Scientist: The target is a putative methylated-DNA--[protein]-cysteine S-methyltransferase from Corynebacterium.

Target sequence: MSEPAEPSEVAQRVLYIAGLIPPGNVSTYGEVGKAADATARQVGSIMRLWGSRISWWRVIKADGSSHDFDRAKSHWEDEGIQLRGMKVRMDLCGLDHRDLRDIVKHMPPAAAESVNLAAGCKLGGYERHRSTDLG

Starting minibinder: MSKKKKKENDKILNKFYKSFEIINKREAELEKELSKTSGSVESEVIKMLLEAVHEVSQEKLAEYVKAKRKIAAEEQ

A model of the two together, with the target as the first chain:
Amino acid sequence: MSEPAEPSEVAQRVLYIAGLIPPGNVSTYGEVGKAADATARQVGSIMRLWGSRISWWRVIKADGSSHDFDRAKSHWEDEGIQLRGMKVRMDLCGLDHRDLRDIVKHMPPAAAESVNLAAGCKLGGYERHRSTDLG
Amino acid sequence: MSKKKKKENDKILNKFYKSFEIINKREAELEKELSKTSGSVESEVIKMLLEAVHEVSQEKLAEYVKAKRKIAAEEQ
Repeated sequence: MSEPAEPSEVAQRVLYIAGLIPPGNVSTYGEVGKAADATARQVGSIMRLWGSRISWWRVIKADGSSHDFDRAKSHWEDEGIQLRGMKVRMDLCGLDHRDLRDIVKHMPPAAAESVNLAAGCKLGGYERHRSTDLG
Repeated sequence: MSKKKKKENDKILNKFYKSFEIINKREAELEKELSKTSGSVESEVIKMLLEAVHEVSQEKLAEYVKAKRKIAAEEQ
């Protein structure tokens, strides 16, 4: 059974926003969902299916834990993300949905398109108009 | 929060917005140069410069959201 070929429009929004989280920072399934107009459950399902295409370790549970600590830990260390025990110091590097919207608003256009391409997202010109106006 | 502090915070944010304009212009210039370049050596140099611009952008964006969070906390 092969993977789904193309993410849905909701999945594209989630992967795009998650993929734009800057190194050294994290957000949660709930906050990504708020920014992408998706539920936390939808974000979790999308990340399970397609998260490997983008910086999946930067999207974590609200308590600062990851579903896959062992794989995430090395990424967090490489980016200087501080931990308390097995949990990310959310007070130091956690981003909420408003932070995410601001990042999307100010990301350089070509850098943003690179994330879309990596995620397999093809937001068309008409859909792109609404996406580029993310604020 | 005082009027003076709010004006100071606005100046901080405006410096970020000016930085974003500069970064975006530089990216656009490099993308335009890349599209005109036929030599592989020249193309790789421009790609390295684009990578550097994107790294600076990510650093500035992370600084910006932290500054906005601090300002929002002071205004509440």

Colleague: All structures and outcomes here are computed rather than measured, with each effect judged by comparing predicted interfaces.

Scientist: What happens when the binder takes N24D, K68L and R69M together?

Colleague: The set is predicted to be strongly deleterious, and no reliable pose emerges. In the starting design, Asn24 rests against target Pro108, while Lys68 and Arg69 form salt bridges with target Asp102 and Asp99. Leucine and methionine cannot pair with those acids, a plausible cost, though the three effects can't be separated.

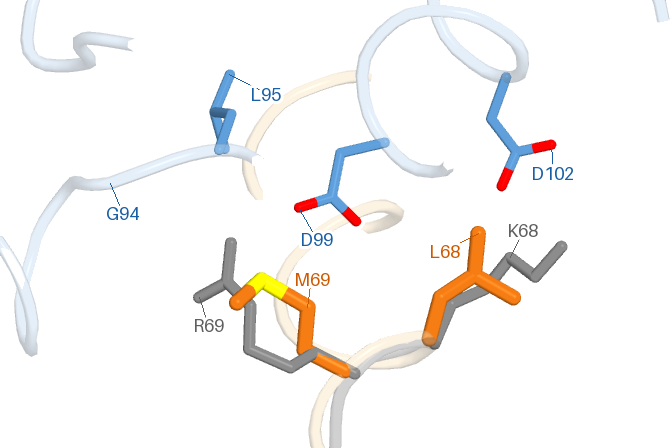
R69M and K68L, laid onto the earlier pose near target Gly94, Leu95, Asp99 and Asp102, with old side chains gray, new ones orange and target residues blue. These views use one predicted model apiece and draw its polar contacts as dashes; only those that persist from model to model count as bonds in the text.

Scientist: And S19I, in the first helix?

Colleague: It is predicted to be beneficial and becomes the incumbent, the design to beat. Neither serine nor isoleucine touches the target consistently, so contacts don't explain the gain.

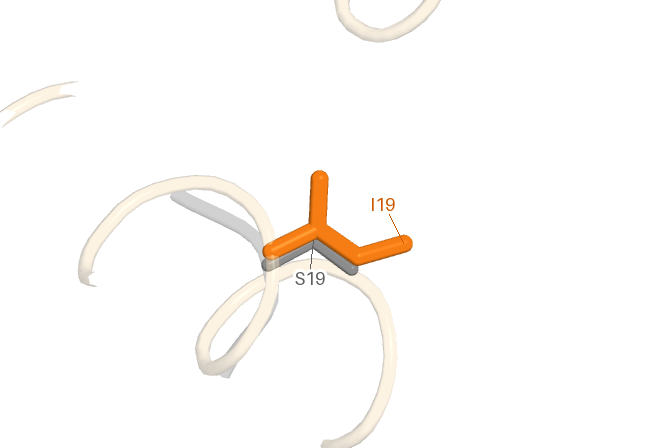
S19I, with no target residue near enough to be drawn.

Scientist: How do Q58M, L61R and R69E fare on that background?

Colleague: The prediction is strongly deleterious, with no trustworthy placement of the binder. The incumbent's Gln58 lies against target Pro23, and its Leu61 against Ile103, His106 and Met107. Putting a charge on that largely nonpolar patch could hurt, as could placing Glu69 near the target's Asp99.

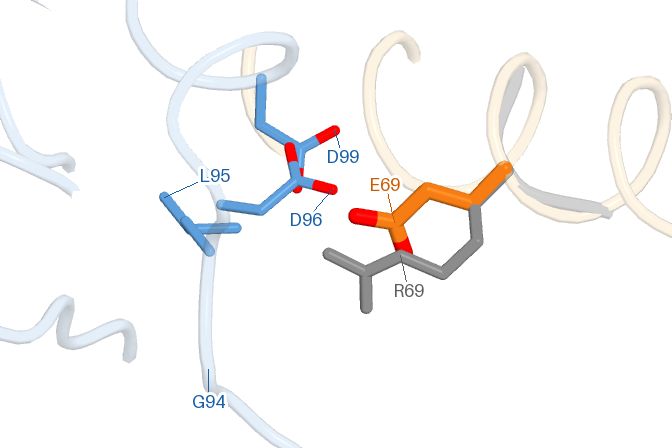
R69E, laid onto the earlier pose beside target Gly94, Leu95, Asp96 and Asp99.

Scientist: What about E27I, L61S and R69S?

Colleague: These too are predicted to be strongly deleterious, leaving the pose uncertain. Binder Glu27 hydrogen-bonds to the backbone of target Ala110 and Ala111, which an isoleucine side chain cannot do. The serines give up Leu61's hydrophobic bulk and Arg69's charge. Any of these losses might be responsible.

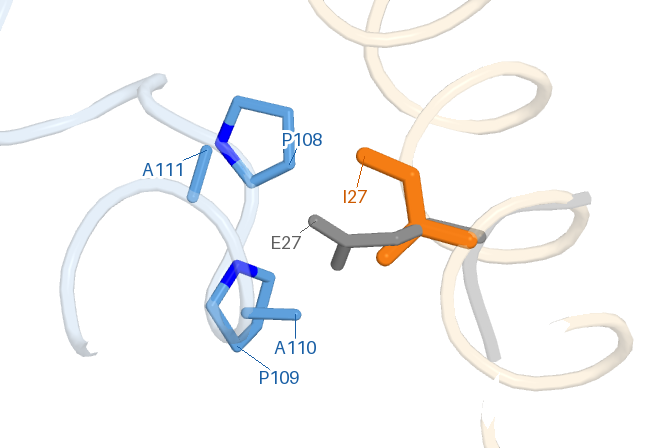
E27I, laid onto the earlier pose by target Pro108, Pro109, Ala110 and Ala111.

Scientist: What does A62R do alone, in the second helix?

Colleague: It has a strongly deleterious predicted effect, and the complex no longer settles convincingly. Binder Ala62 sits against target Pro22. I infer that this spot has room for a methyl group but not a long, charged side chain.

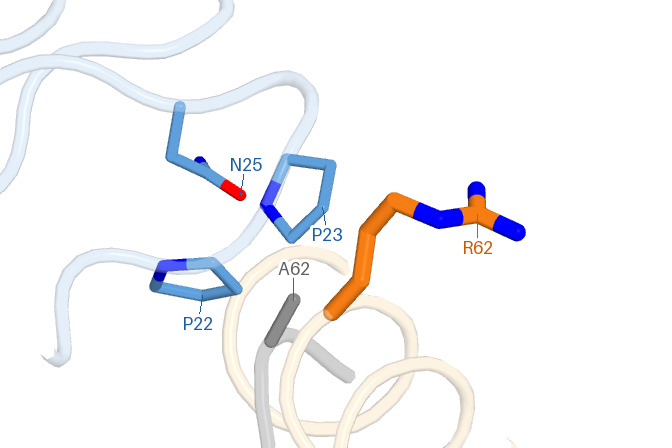
A62R near target Pro22, Pro23 and Asn25.

Scientist: And R69Q by itself?

Colleague: That is predicted to be strongly deleterious. Glutamine keeps the hydrogen bond to the backbone of target Gly94 but loses the salt bridge with Asp99. Binder Leu61 also leaves target Ile103, and Ala62 leaves Pro22. Arginine's charge and reach seem to help seat this helix, which fits the earlier rounds that replace it.

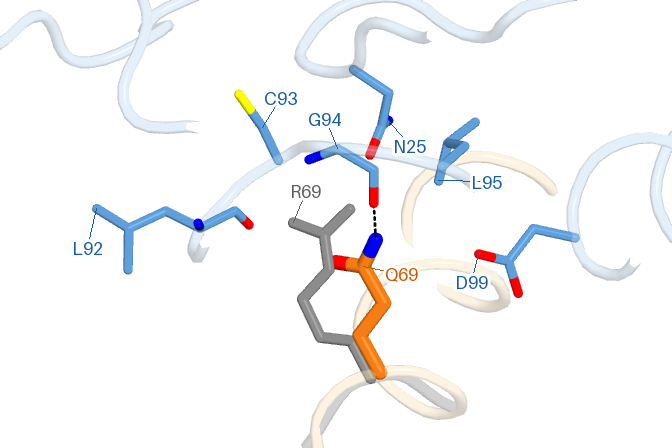
R69Q, with the old binder laid onto the new pose, near target Asn25, Cys93, Gly94 and Asp99.

Scientist: How about V65T, one turn along that helix?

Colleague: Despite the similar shape, it is predicted to be strongly deleterious and yields no dependable pose. Binder Val65 nestles against target Asp99 and Ile103. Threonine trades a methyl for a hydroxyl, which is probably costly to bury there.

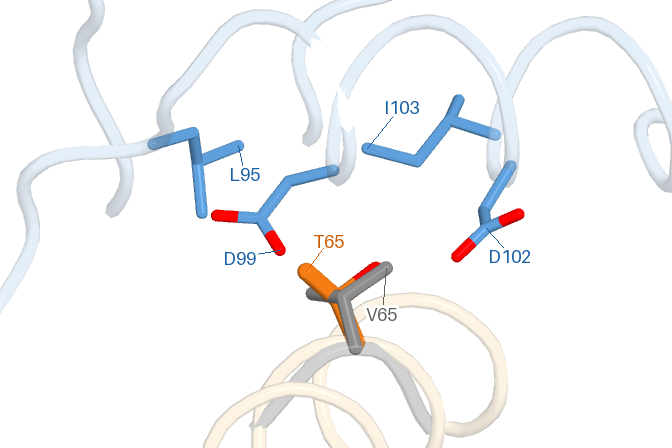
V65T, laid onto the earlier pose among target Leu95, Asp99, Asp102 and Ile103.

Scientist: Back in the first helix, what comes of N24K?

Colleague: A strongly deleterious result is predicted. Lysine still touches target Pro108, and binder Ile23 joins it. But in the other helix, Arg69 loses its salt bridge and Val65 its packing with target Asp99, while Lys68 stops packing against Asp102. The longer side chain may nudge the whole binder out of position.

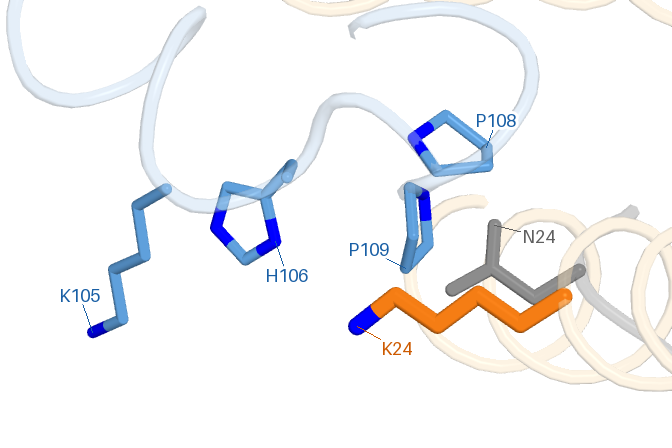
N24K near target Lys105, His106, Pro108 and Pro109.

Scientist: K68R keeps the positive charge. How does it compare?

Colleague: It is predicted to be strongly deleterious. Arginine retains the salt bridge with target Asp102 but lacks lysine's packing against it. That modest difference hardly explains so large a drop, though it shows that matching the charge isn't enough.

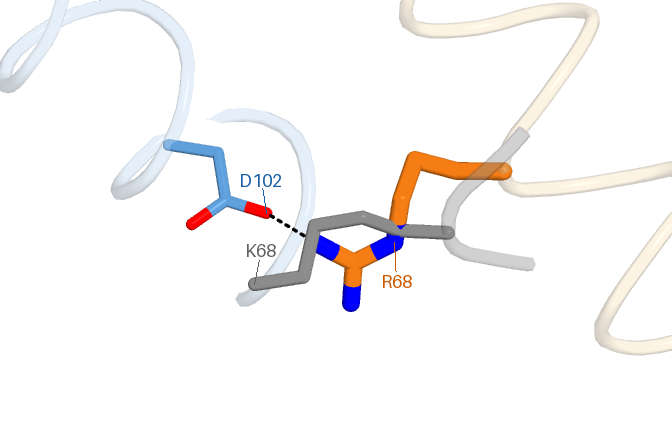
K68R and target Asp102.

Scientist: What does the F20H round show?

Colleague: The mutation comes out as strongly deleterious in the prediction, with the binder's position unresolved. Binder Phe20 leans on target His106. Histidine is also aromatic, but smaller and more polar, so it may cover that residue less well.

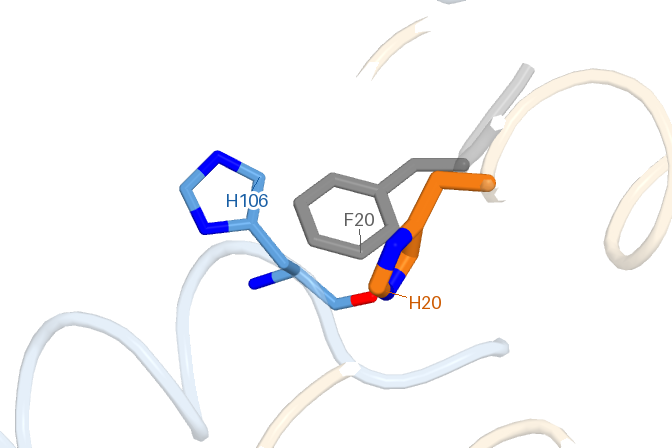
F20H beside target His106.

Scientist: And F20V at the same position?

Colleague: Valine is likewise predicted to be strongly deleterious, without a credible pose. It is hydrophobic but short, and may not reach target His106. Together, the two rounds suggest this position needs both size and nonpolar character. The incumbent still carries only S19I.

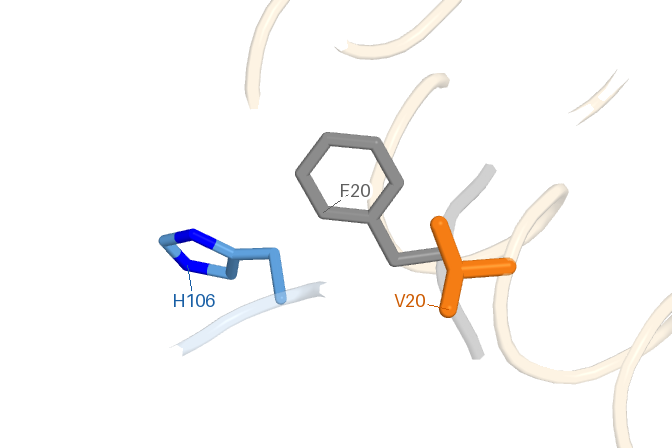
F20V beside target His106.

Scientist: What is the effect of S57F, in the second helix?

Colleague: It is predicted to be strongly deleterious. Serine touches target Pro108, and phenylalanine adds His106 and Met107. However, binder Leu61 loses those same residues and moves onto Pro22, which Ala62 vacates. Binder Tyr64 gains a hydrogen bond to target Asp102, but on balance the new ring seems to displace useful packing.

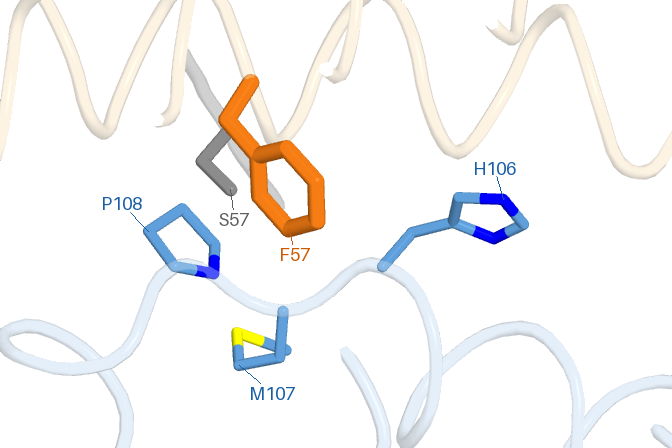
S57F near target His106, Met107 and Pro108.

Scientist: And H54F, a turn away?

Colleague: This one is predicted to be strongly beneficial and joins S19I in the incumbent. Histidine touches only target Ala111, whereas phenylalanine also reaches Leu20, Met107, Ala112 and Val115. Binder Glu27 and Val53 now rest on Ala111 too, and Ser57 on Met107. The nonpolar ring appears to fill a hydrophobic hollow that suits histidine less well.

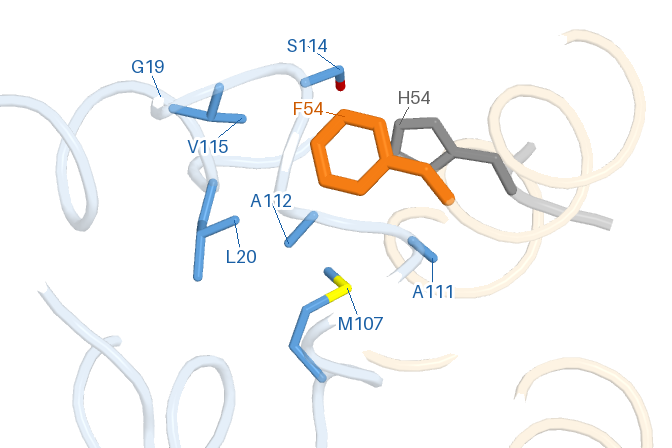
H54F among target Leu20, Met107, Ala111, Ala112 and Val115.

Scientist: What happens on adding D10E, E31Y and S57K?

Colleague: The combination is predicted to be beneficial, so all three carry forward. Binder position 10 has no lasting target contact either way. Tyr31 takes over from glutamate against target Ala110, and Lys57 from serine against Met107, perhaps using its flexible hydrocarbon stem.

The pose also shifts. Binder Phe20 and Ile23 gain contact with target Met107, and Asn24 leaves Pro108 to hydrogen-bond with the backbone of His106. Binder Glu27 loses Pro108 and its hydrogen bond to Ala110. No single mutation can take the credit.

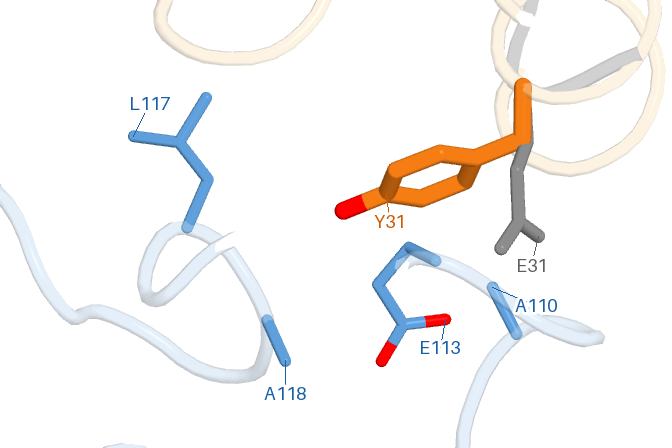
E31Y, with the old binder laid onto the new pose, near target Ala110, Glu113, Leu117 and Ala118.

Scientist: How do Y17Q, N24D and E51A compare with that incumbent?

Colleague: They are predicted to be deleterious and are dropped. Gln17 replaces tyrosine's packing on target His106 with a hydrogen bond, and binder Tyr64 gains contact there. Ala51 gives up a marginal contact with target Lys122. Asp24 only grazes His106, Met107 and Pro108, losing the backbone hydrogen bond. Aspartate lacks asparagine's side-chain donor, which may contribute to the decline.

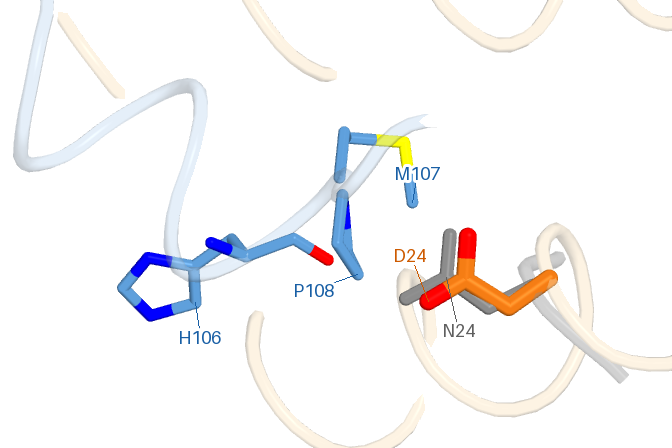
N24D near target His106, Met107 and Pro108.

Scientist: And E27Q, F54N and Y64D?

Colleague: Strongly deleterious is the prediction, with no convincing complex. In the incumbent's shifted pose, Glu27 touches target Ala110, Phe54 lies against Ala119, Gly120 and Leu123, and Tyr64 both packs and hydrogen-bonds with Asp102. Asn54 removes a hydrophobic ring and Asp64 would put one acid beside another. Both are plausible causes, but neither is isolated.

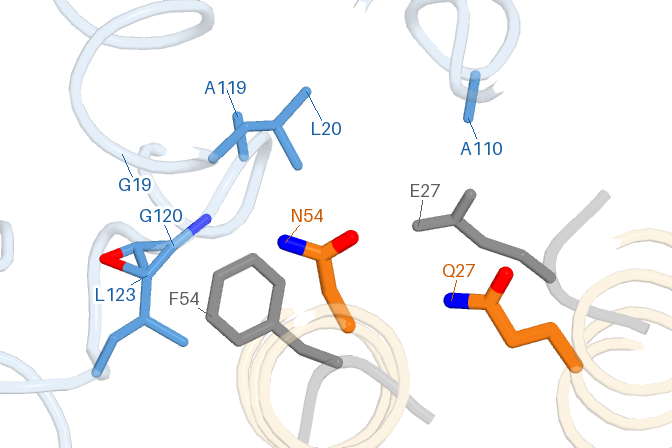
F54N and E27Q, laid onto the earlier pose near target Leu20, Ala110, Ala119, Gly120 and Leu123.

Scientist: Which design is best overall?

Colleague: The one with D10E, S19I, E31Y, H54F and S57K. Its predicted interface is confident and far better than the starting one.

Final sequence: MSKKKKKENEKILNKFYKIFEIINKREAELYKELSKTSGSVESEVIKMLLEAVFEVKQEKLAEYVKAKRKIAAEEQ

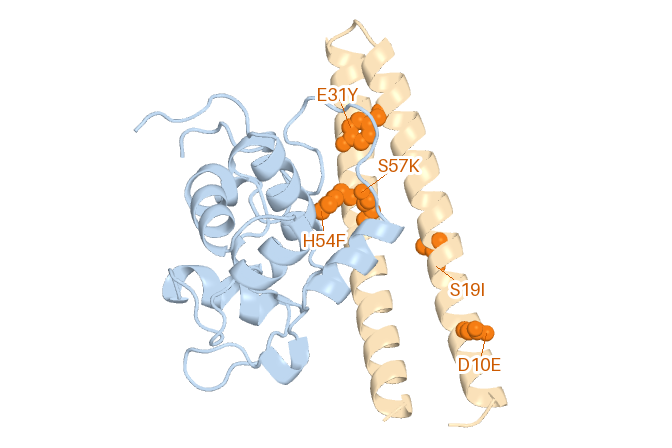
The final complex, with the target pale blue, the binder pale orange and side chains that differ from the start as orange spheres.

Scientist: So what does this target want from a binder?

Colleague: The predictions favor a hydrophobic center. On the binder, that means phenylalanine at 54, the clearest single gain, and at 20, against target His106 and Met107. Valine suits 65, by target Leu95, and a small alanine suits 62, by Pro23. Leu61 spans target Pro22, Ile103 and Met107, although it is only ever changed alongside other residues.

Around that center, they favor specific polar partners. Binder Lys68 pairs with target Asp102, which Tyr64 also hydrogen-bonds, and Asn24 bonds to the His106 backbone. In the final pose, Arg69 hydrogen-bonds to target Asn25 and the backbone of Cys93 and Gly94 rather than pairing with Asp99. Binder Gln58 bonds to target Arg58 and the Leu20 backbone, and Glu55 pairs with target Lys122, though neither is tested alone.

The predictions argue against arginine at 62, phenylalanine at 57, lysine at 24, smaller residues at 20 and replacing Arg69. Even conservative swaps such as V65T and K68R are expected to cost a great deal, and extra contacts at one position may not pay if they displace a neighbor's.